Engineer: The target is a class I SAM-dependent methyltransferase from Clostridioides difficile, possibly a single domain of it: MKSILCQINKQPVKAKYTSDELECFLDTIEYNVGDKILLVGHIGNLGKRLRGLGTSVTILENSNYEDVCYSLVYNENCNVVKGKLEFLPFDDNQFNKIIIVDQFNVITDCEKASSEIQRVLKGNGEVILEDLNLKI

The starting minibinder is: SRYNAANYGEDVGIEDEEELREFARVLIEFIRRRISDPGDLRRLDELQRRLNQARSYEEVRAVVRELLAFFRARLGNQ

In silico complex, binder last:
Amino acid sequence: MKSILCQINKQPVKAKYTSDELECFLDTIEYNVGDKILLVGHIGNLGKRLRGLGTSVTILENSNYEDVCYSLVYNENCNVVKGKLEFLPFDDNQFNKIIIVDQFNVITDCEKASSEIQRVLKGNGEVILEDLNLKI
Amino acid sequence: SRYNAANYGEDVGIEDEEELREFARVLIEFIRRRISDPGDLRRLDELQRRLNQARSYEEVRAVVRELLAFFRARLGNQ
Repeated sequence: MKSILCQINKQPVKAKYTSDELECFLDTIEYNVGDKILLVGHIGNLGKRLRGLGTSVTILENSNYEDVCYSLVYNENCNVVKGKLEFLPFDDNQFNKIIIVDQFNVITDCEKASSEIQRVLKGNGEVILEDLNLKI
Repeated sequence: SRYNAANYGEDVGIEDEEELREFARVLIEFIRRRISDPGDLRRLDELQRRLNQARSYEEVRAVVRELLAFFRARLGNQ
């Protein structure tokens, strides 16, 4: 956990995916009914699609109300919360999947963000971390 | 031990009335930039007038919920 976040916080690298490719990749991940999912940032209407699979989806938006508006509009029935990775407004051990998108340029303390992610993640939970804005 | 906003359904976890008003203003402009039909713009203006007349958290929250329902219904028609 910590090493992954520290890696993205050090230097920009070439983006792994286009926006469409990342949406396709995230659609291929196995989601189970009853999964509790935290999306950090949004990508299209992924949250709405995941809700349609019988999951519980929370979206954390950390930048501004424009991003909050986007998630509320395009990801209906998800729980949208404004907050920062360095201080997650959630209890311990809540999510069995955490998907983090485009947070490289807004993380200010990768050690604190890593600690908070680990805190709210359930045992055997998984984290998927992708960033479309990484450049060499 | 941490506050969990997950129980608010369509809410953004904003509990302060003045903050929710500011959010509603941002939401109106977000929607306005994304619609062009004169009838839809007129309905948006009606919702803005309701926001301006709202005097309580619950009245503001009701406007936010209607704004979201209004625009979501139009996403497939724009």

Analyst: Every structure and every effect on binding discussed here comes from computation, not measurement.

Engineer: What does F71L, in the binder's third helix, do?

Analyst: It is computed to be favorable and becomes the incumbent. Phenylalanine rests against target V73, while leucine reaches both L72 and V73. The binder resettles, its Y8 meeting target C78 and N79 and its V12 forming a backbone hydrogen bond with K82, although F23 and F30 give up some packing. The smaller side chain may allow this new seating.

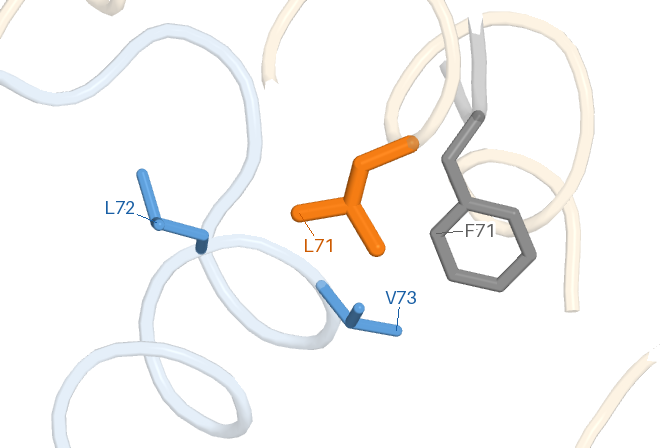
F71L beside target L72 and V73, with the old binder laid onto the new pose, the old side chain gray, the new one orange and target residues blue. Here and below, any dashes link polar atoms that lie close in one sampled model; only those that persist from model to model count as bonds in the text.

Engineer: What about G13V with F30H?

Analyst: The pair is computed to be strongly unfavorable, with no reliable binding arrangement. In the incumbent, loop residue G13 only grazes target V81, while F30 in the first helix covers E66, C69, Y70 and V73. Polar histidine may suit that largely nonpolar patch poorly, or valine may strain the loop.

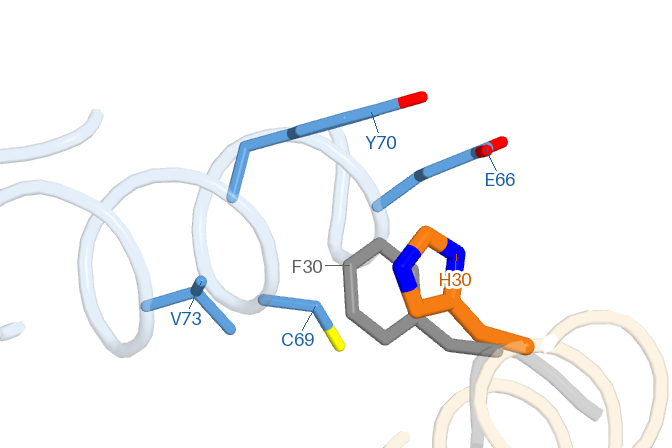
F30H laid onto the earlier pose, with target E66, C69, Y70 and V73.

Engineer: And E19A with L75K?

Analyst: Together they are computed to be very unfavorable. Position 19, in the first helix, goes from brushing target Y65 to hydrogen bonding with it through the backbone. Position 75, in the third, trades a faint touch on V73 for packing against E76. The binder moves, loosening the hold of Y8 and V12. Neither substitution can be blamed separately.

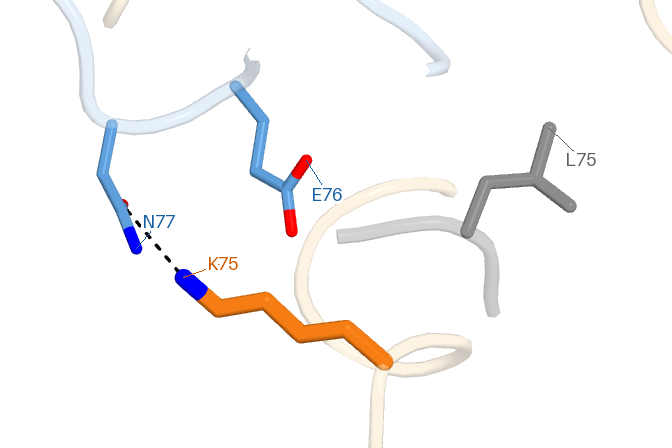
L75K near target E76 and N77, with the old binder laid onto the new pose.

Engineer: How do R2Y and L71Y fare?

Analyst: This step is computed to be unfavorable. Near the binder's N terminus, R2 lies against target F90, close to the like-charged R119, whereas Y2 meets V81. Y71 keeps V73 but loses L72, and several contact changes from the first step reverse. That suggests a ring fits less well at 71, though R2Y may contribute.

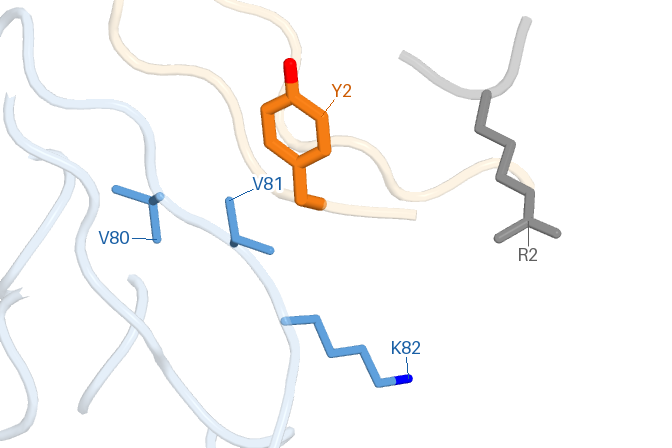
R2Y with target V80, V81 and K82, the old binder laid onto the new pose.

Engineer: What happens with Q48E and F70L?

Analyst: The combination is computed to be favorable, so both join the incumbent. Neither position, in the second and third helices respectively, holds a steady target contact before or after. Elsewhere, binder N77 gains a backbone hydrogen bond to target E76, and binder L68 leaves target L72. The contacts offer no clear explanation.

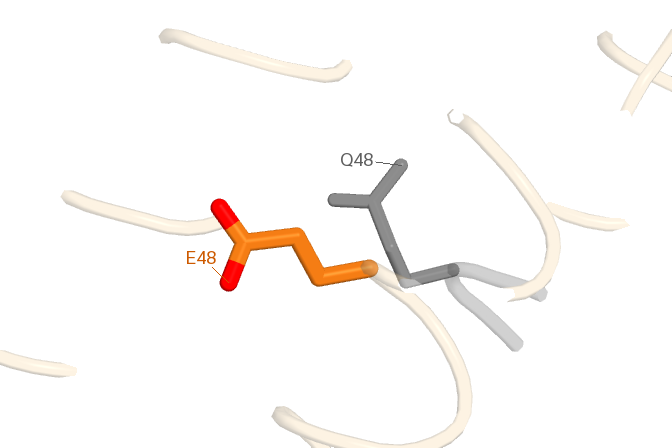
Q48E, with no target residue close enough to draw.

Engineer: What does F30N do on its own?

Analyst: It is computed to be severely unfavorable, and no dependable pose remains. Small, polar asparagine presumably cannot replace the ring's coverage of target E66, C69, Y70 and V73. This isolates position 30 as important, and histidine's polarity could likewise account for the earlier result.

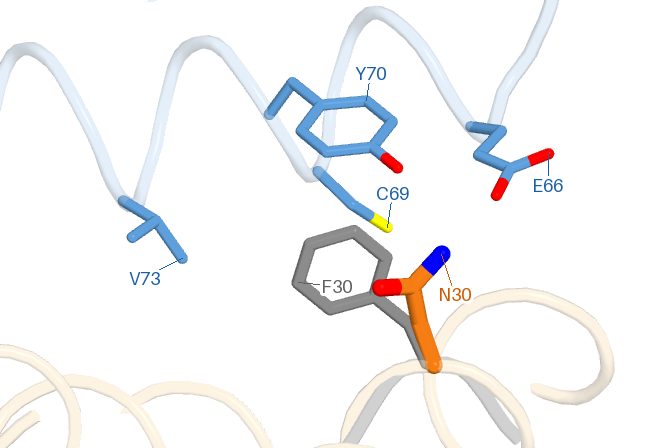
F30N laid onto the earlier pose, with target E66, C69, Y70 and V73.

Engineer: How about V12L with L71F?

Analyst: That is computed to be unfavorable by a wide margin. Loop residue V12 contacts target V68 and L72 and bonds to the K82 backbone, but leucine retains only L72. The restored F71 loses L72 and merely skims V73 as the binder shifts. Extra bulk at either site could be responsible.

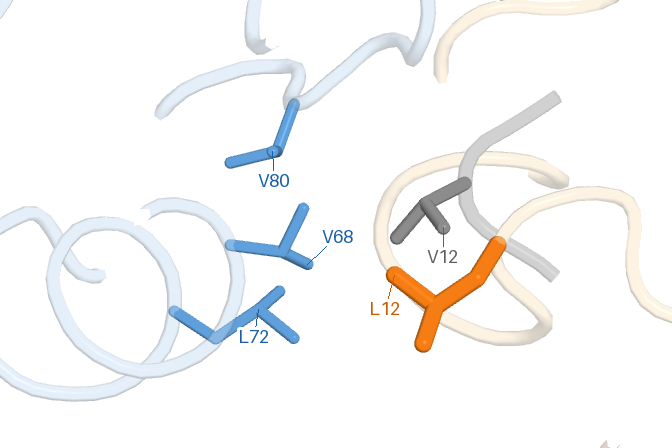
V12L with target V68, L72 and V80.

Engineer: And I14K with R72K?

Analyst: They are computed to be highly unfavorable, leaving the binder's placement uncertain. Its loop residue I14 sits against target Y65 and K82, while its R72, in the third helix, hardly reaches target L72. Lysine at 14 may sacrifice nonpolar packing and repel K82, but the effects aren't separated.

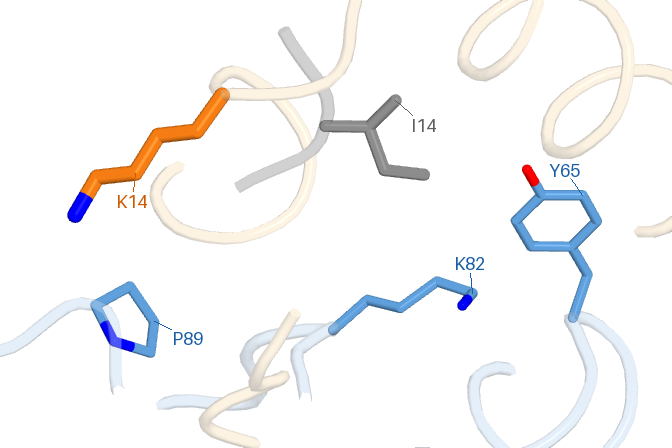
I14K laid onto the earlier pose, with target Y65, K82 and P89.

Engineer: What comes of V12E with L41H?

Analyst: The result is computed to be very unfavorable. The binder adopts a different pose, in which E12 has none of valine's contacts with target V68, L72 and K82. Position 41, in the second helix, has no stable target contact either way. A charge probably suits the nonpolar site at 12 badly, though H41 could also disturb the fold.

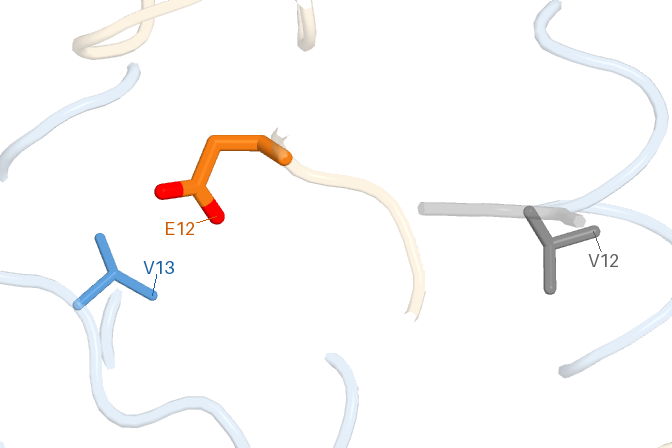
V12E near target V13, with the old binder laid onto the new pose.

Engineer: What about E22Q and L27I, both in the first helix?

Analyst: These are computed to be unfavorable. Position 22 still lies against target Y65, and 27 against C69. Binder Y8 gains contacts with target V81, P89 and F90, while binder N77 loses its bond to E76. With both substituted positions keeping their partners, the cause is unclear.

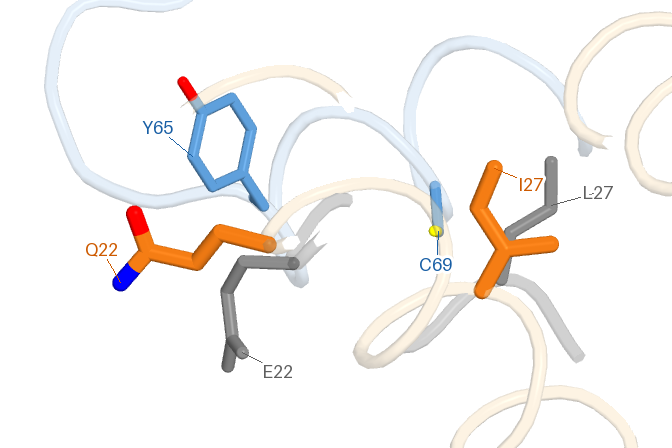
E22Q and L27I with target Y65 and C69.

Engineer: And Y3E with E19W?

Analyst: This pairing is computed to be strongly unfavorable and yields no trustworthy complex. In the incumbent, loop residue Y3 rests on target P89 and E19 just brushes Y65. Losing the ring against proline could matter, as could fitting in a bulky tryptophan.

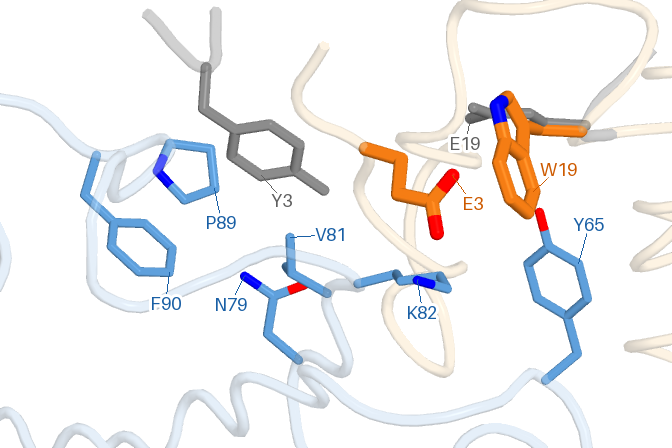
Y3E and E19W laid onto the earlier pose, with target Y65, N79, V81, K82, P89 and F90.

Engineer: How does E19M with L71G turn out?

Analyst: It is computed to be favorable, and both substitutions carry forward. M19 grazes target Y65 as glutamate does, while G71 gives up leucine's packing and only skims V73. The binder shifts, bringing Y8 onto target V68 and V80 and F23 onto C69, though V12 loses V68 and its K82 bond. Less bulk at 71 may let other residues settle better, consistent with the ring variants, but M19 could share the credit.

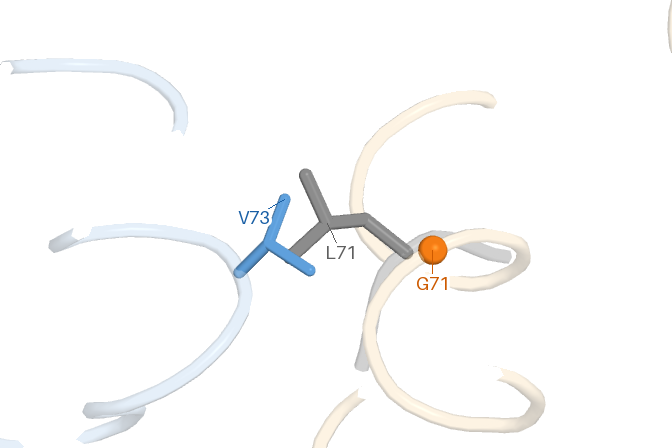
L71G beside target V73, with the old binder laid onto the new pose.

Engineer: What does S1P do?

Analyst: It is computed to be about neutral, so the incumbent stays. The terminal serine's slight touch on target D91 disappears, as does binder F23's contact with L72. The chain's tip seems to contribute little.

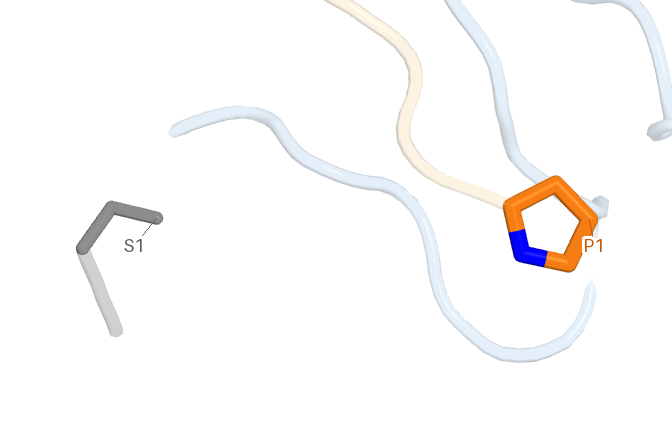
S1P, with the old binder laid onto the new pose and no target residue close enough to draw.

Engineer: And the reversion E48Q?

Analyst: Its effect is computed to be negligible, and E48 stays. Neither side chain steadily engages the target, though binder R2 gains a contact with P89. This hints that F70L supplies the earlier paired gain, although the background has since changed.

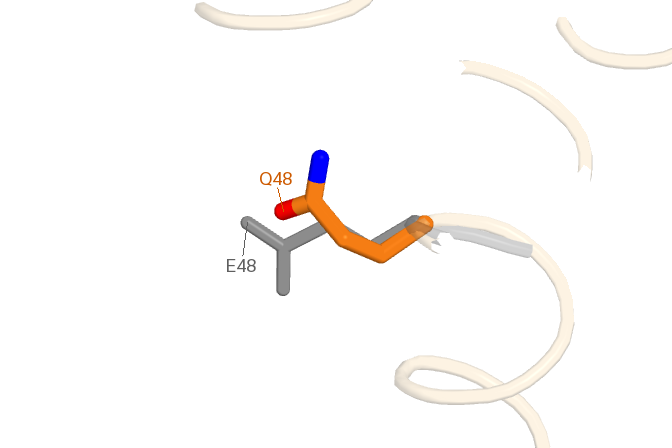
E48Q, with no target residue close enough to draw.

Engineer: What about E10D with R33E?

Analyst: The pair is computed to make little difference and isn't kept. Loop position 10 loses a faint contact with target N77. In the first helix, R33's salt bridge to target E66 gives way to neighboring like charges. That bridge appears dispensable, perhaps because binder R34 also pairs with E66.

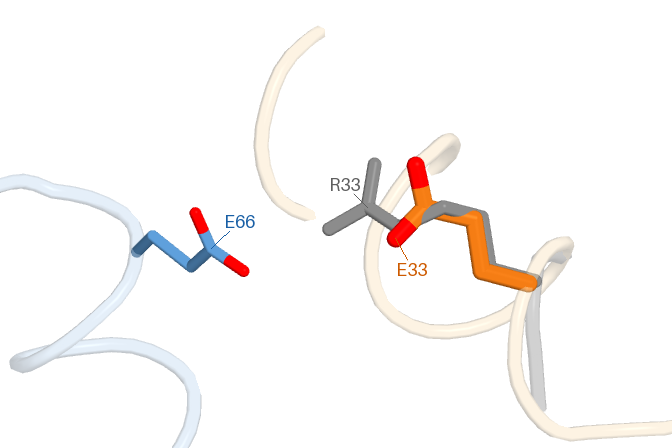
R33E beside target E66.

Engineer: And E10D with L75Y?

Analyst: This is computed to be unfavorable. D10 again loses target N77. Leucine at 75 nestles against target V73 and Y74, whereas tyrosine only brushes Y74. The binder also loses R34's salt bridge to E66 and G76's backbone bond to K48. Since E10D appears in the preceding neutral pair, a poorly fitting tyrosine is the likelier cause.

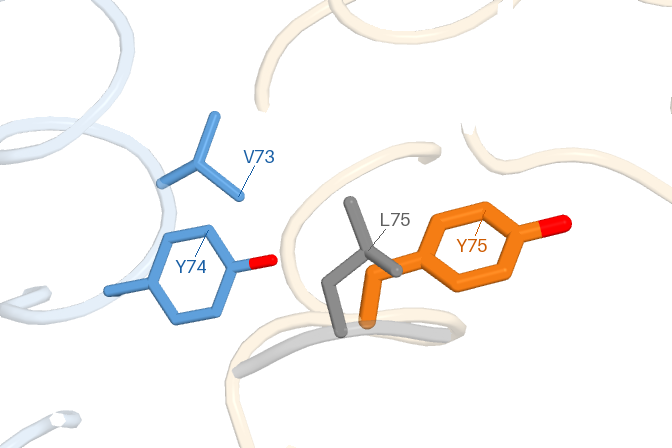
L75Y with target V73 and Y74.

Engineer: Which design is best overall?

Analyst: The incumbent carrying E19M, Q48E, F70L and F71G. It has a confidently modelled interface and is predicted to bind far better than the start: SRYNAANYGEDVGIEDEEMLREFARVLIEFIRRRISDPGDLRRLDELERRLNQARSYEEVRAVVRELLALGRARLGNQ

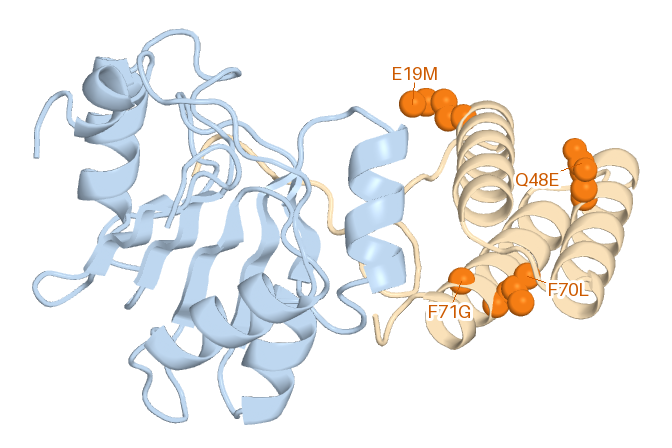
The whole final complex, with the target pale blue, the binder pale orange and side chains that differ from the start as orange spheres.

Engineer: What does this target want from a binder?

Analyst: The predictions favor nonpolar coverage of the target's helical surface from Y65 to Y74. Binder F30 has the clearest support, with F23, V26 and L27 alongside it. The loop contributes valine at 12, isoleucine at 14 and aromatic rings at 3 and 8, with Y8 also bonding to the backbone of target V80. In the third helix, leucines at 68 and 75 cover target L72, V73 and Y74, while a small residue at 71 seems preferable.

Around the edge, binder R34 and R72 form salt bridges with target E66 and E76 respectively, and binder G76 and N77 hydrogen bond to target K48. Positions 1, 33 and 48 look tolerant. The predictions argue most clearly against a polar residue at 30. From paired substitutions, they more tentatively discourage rings at 71, extra bulk or charge at 12, lysine at 14, and lysine or tyrosine at 75.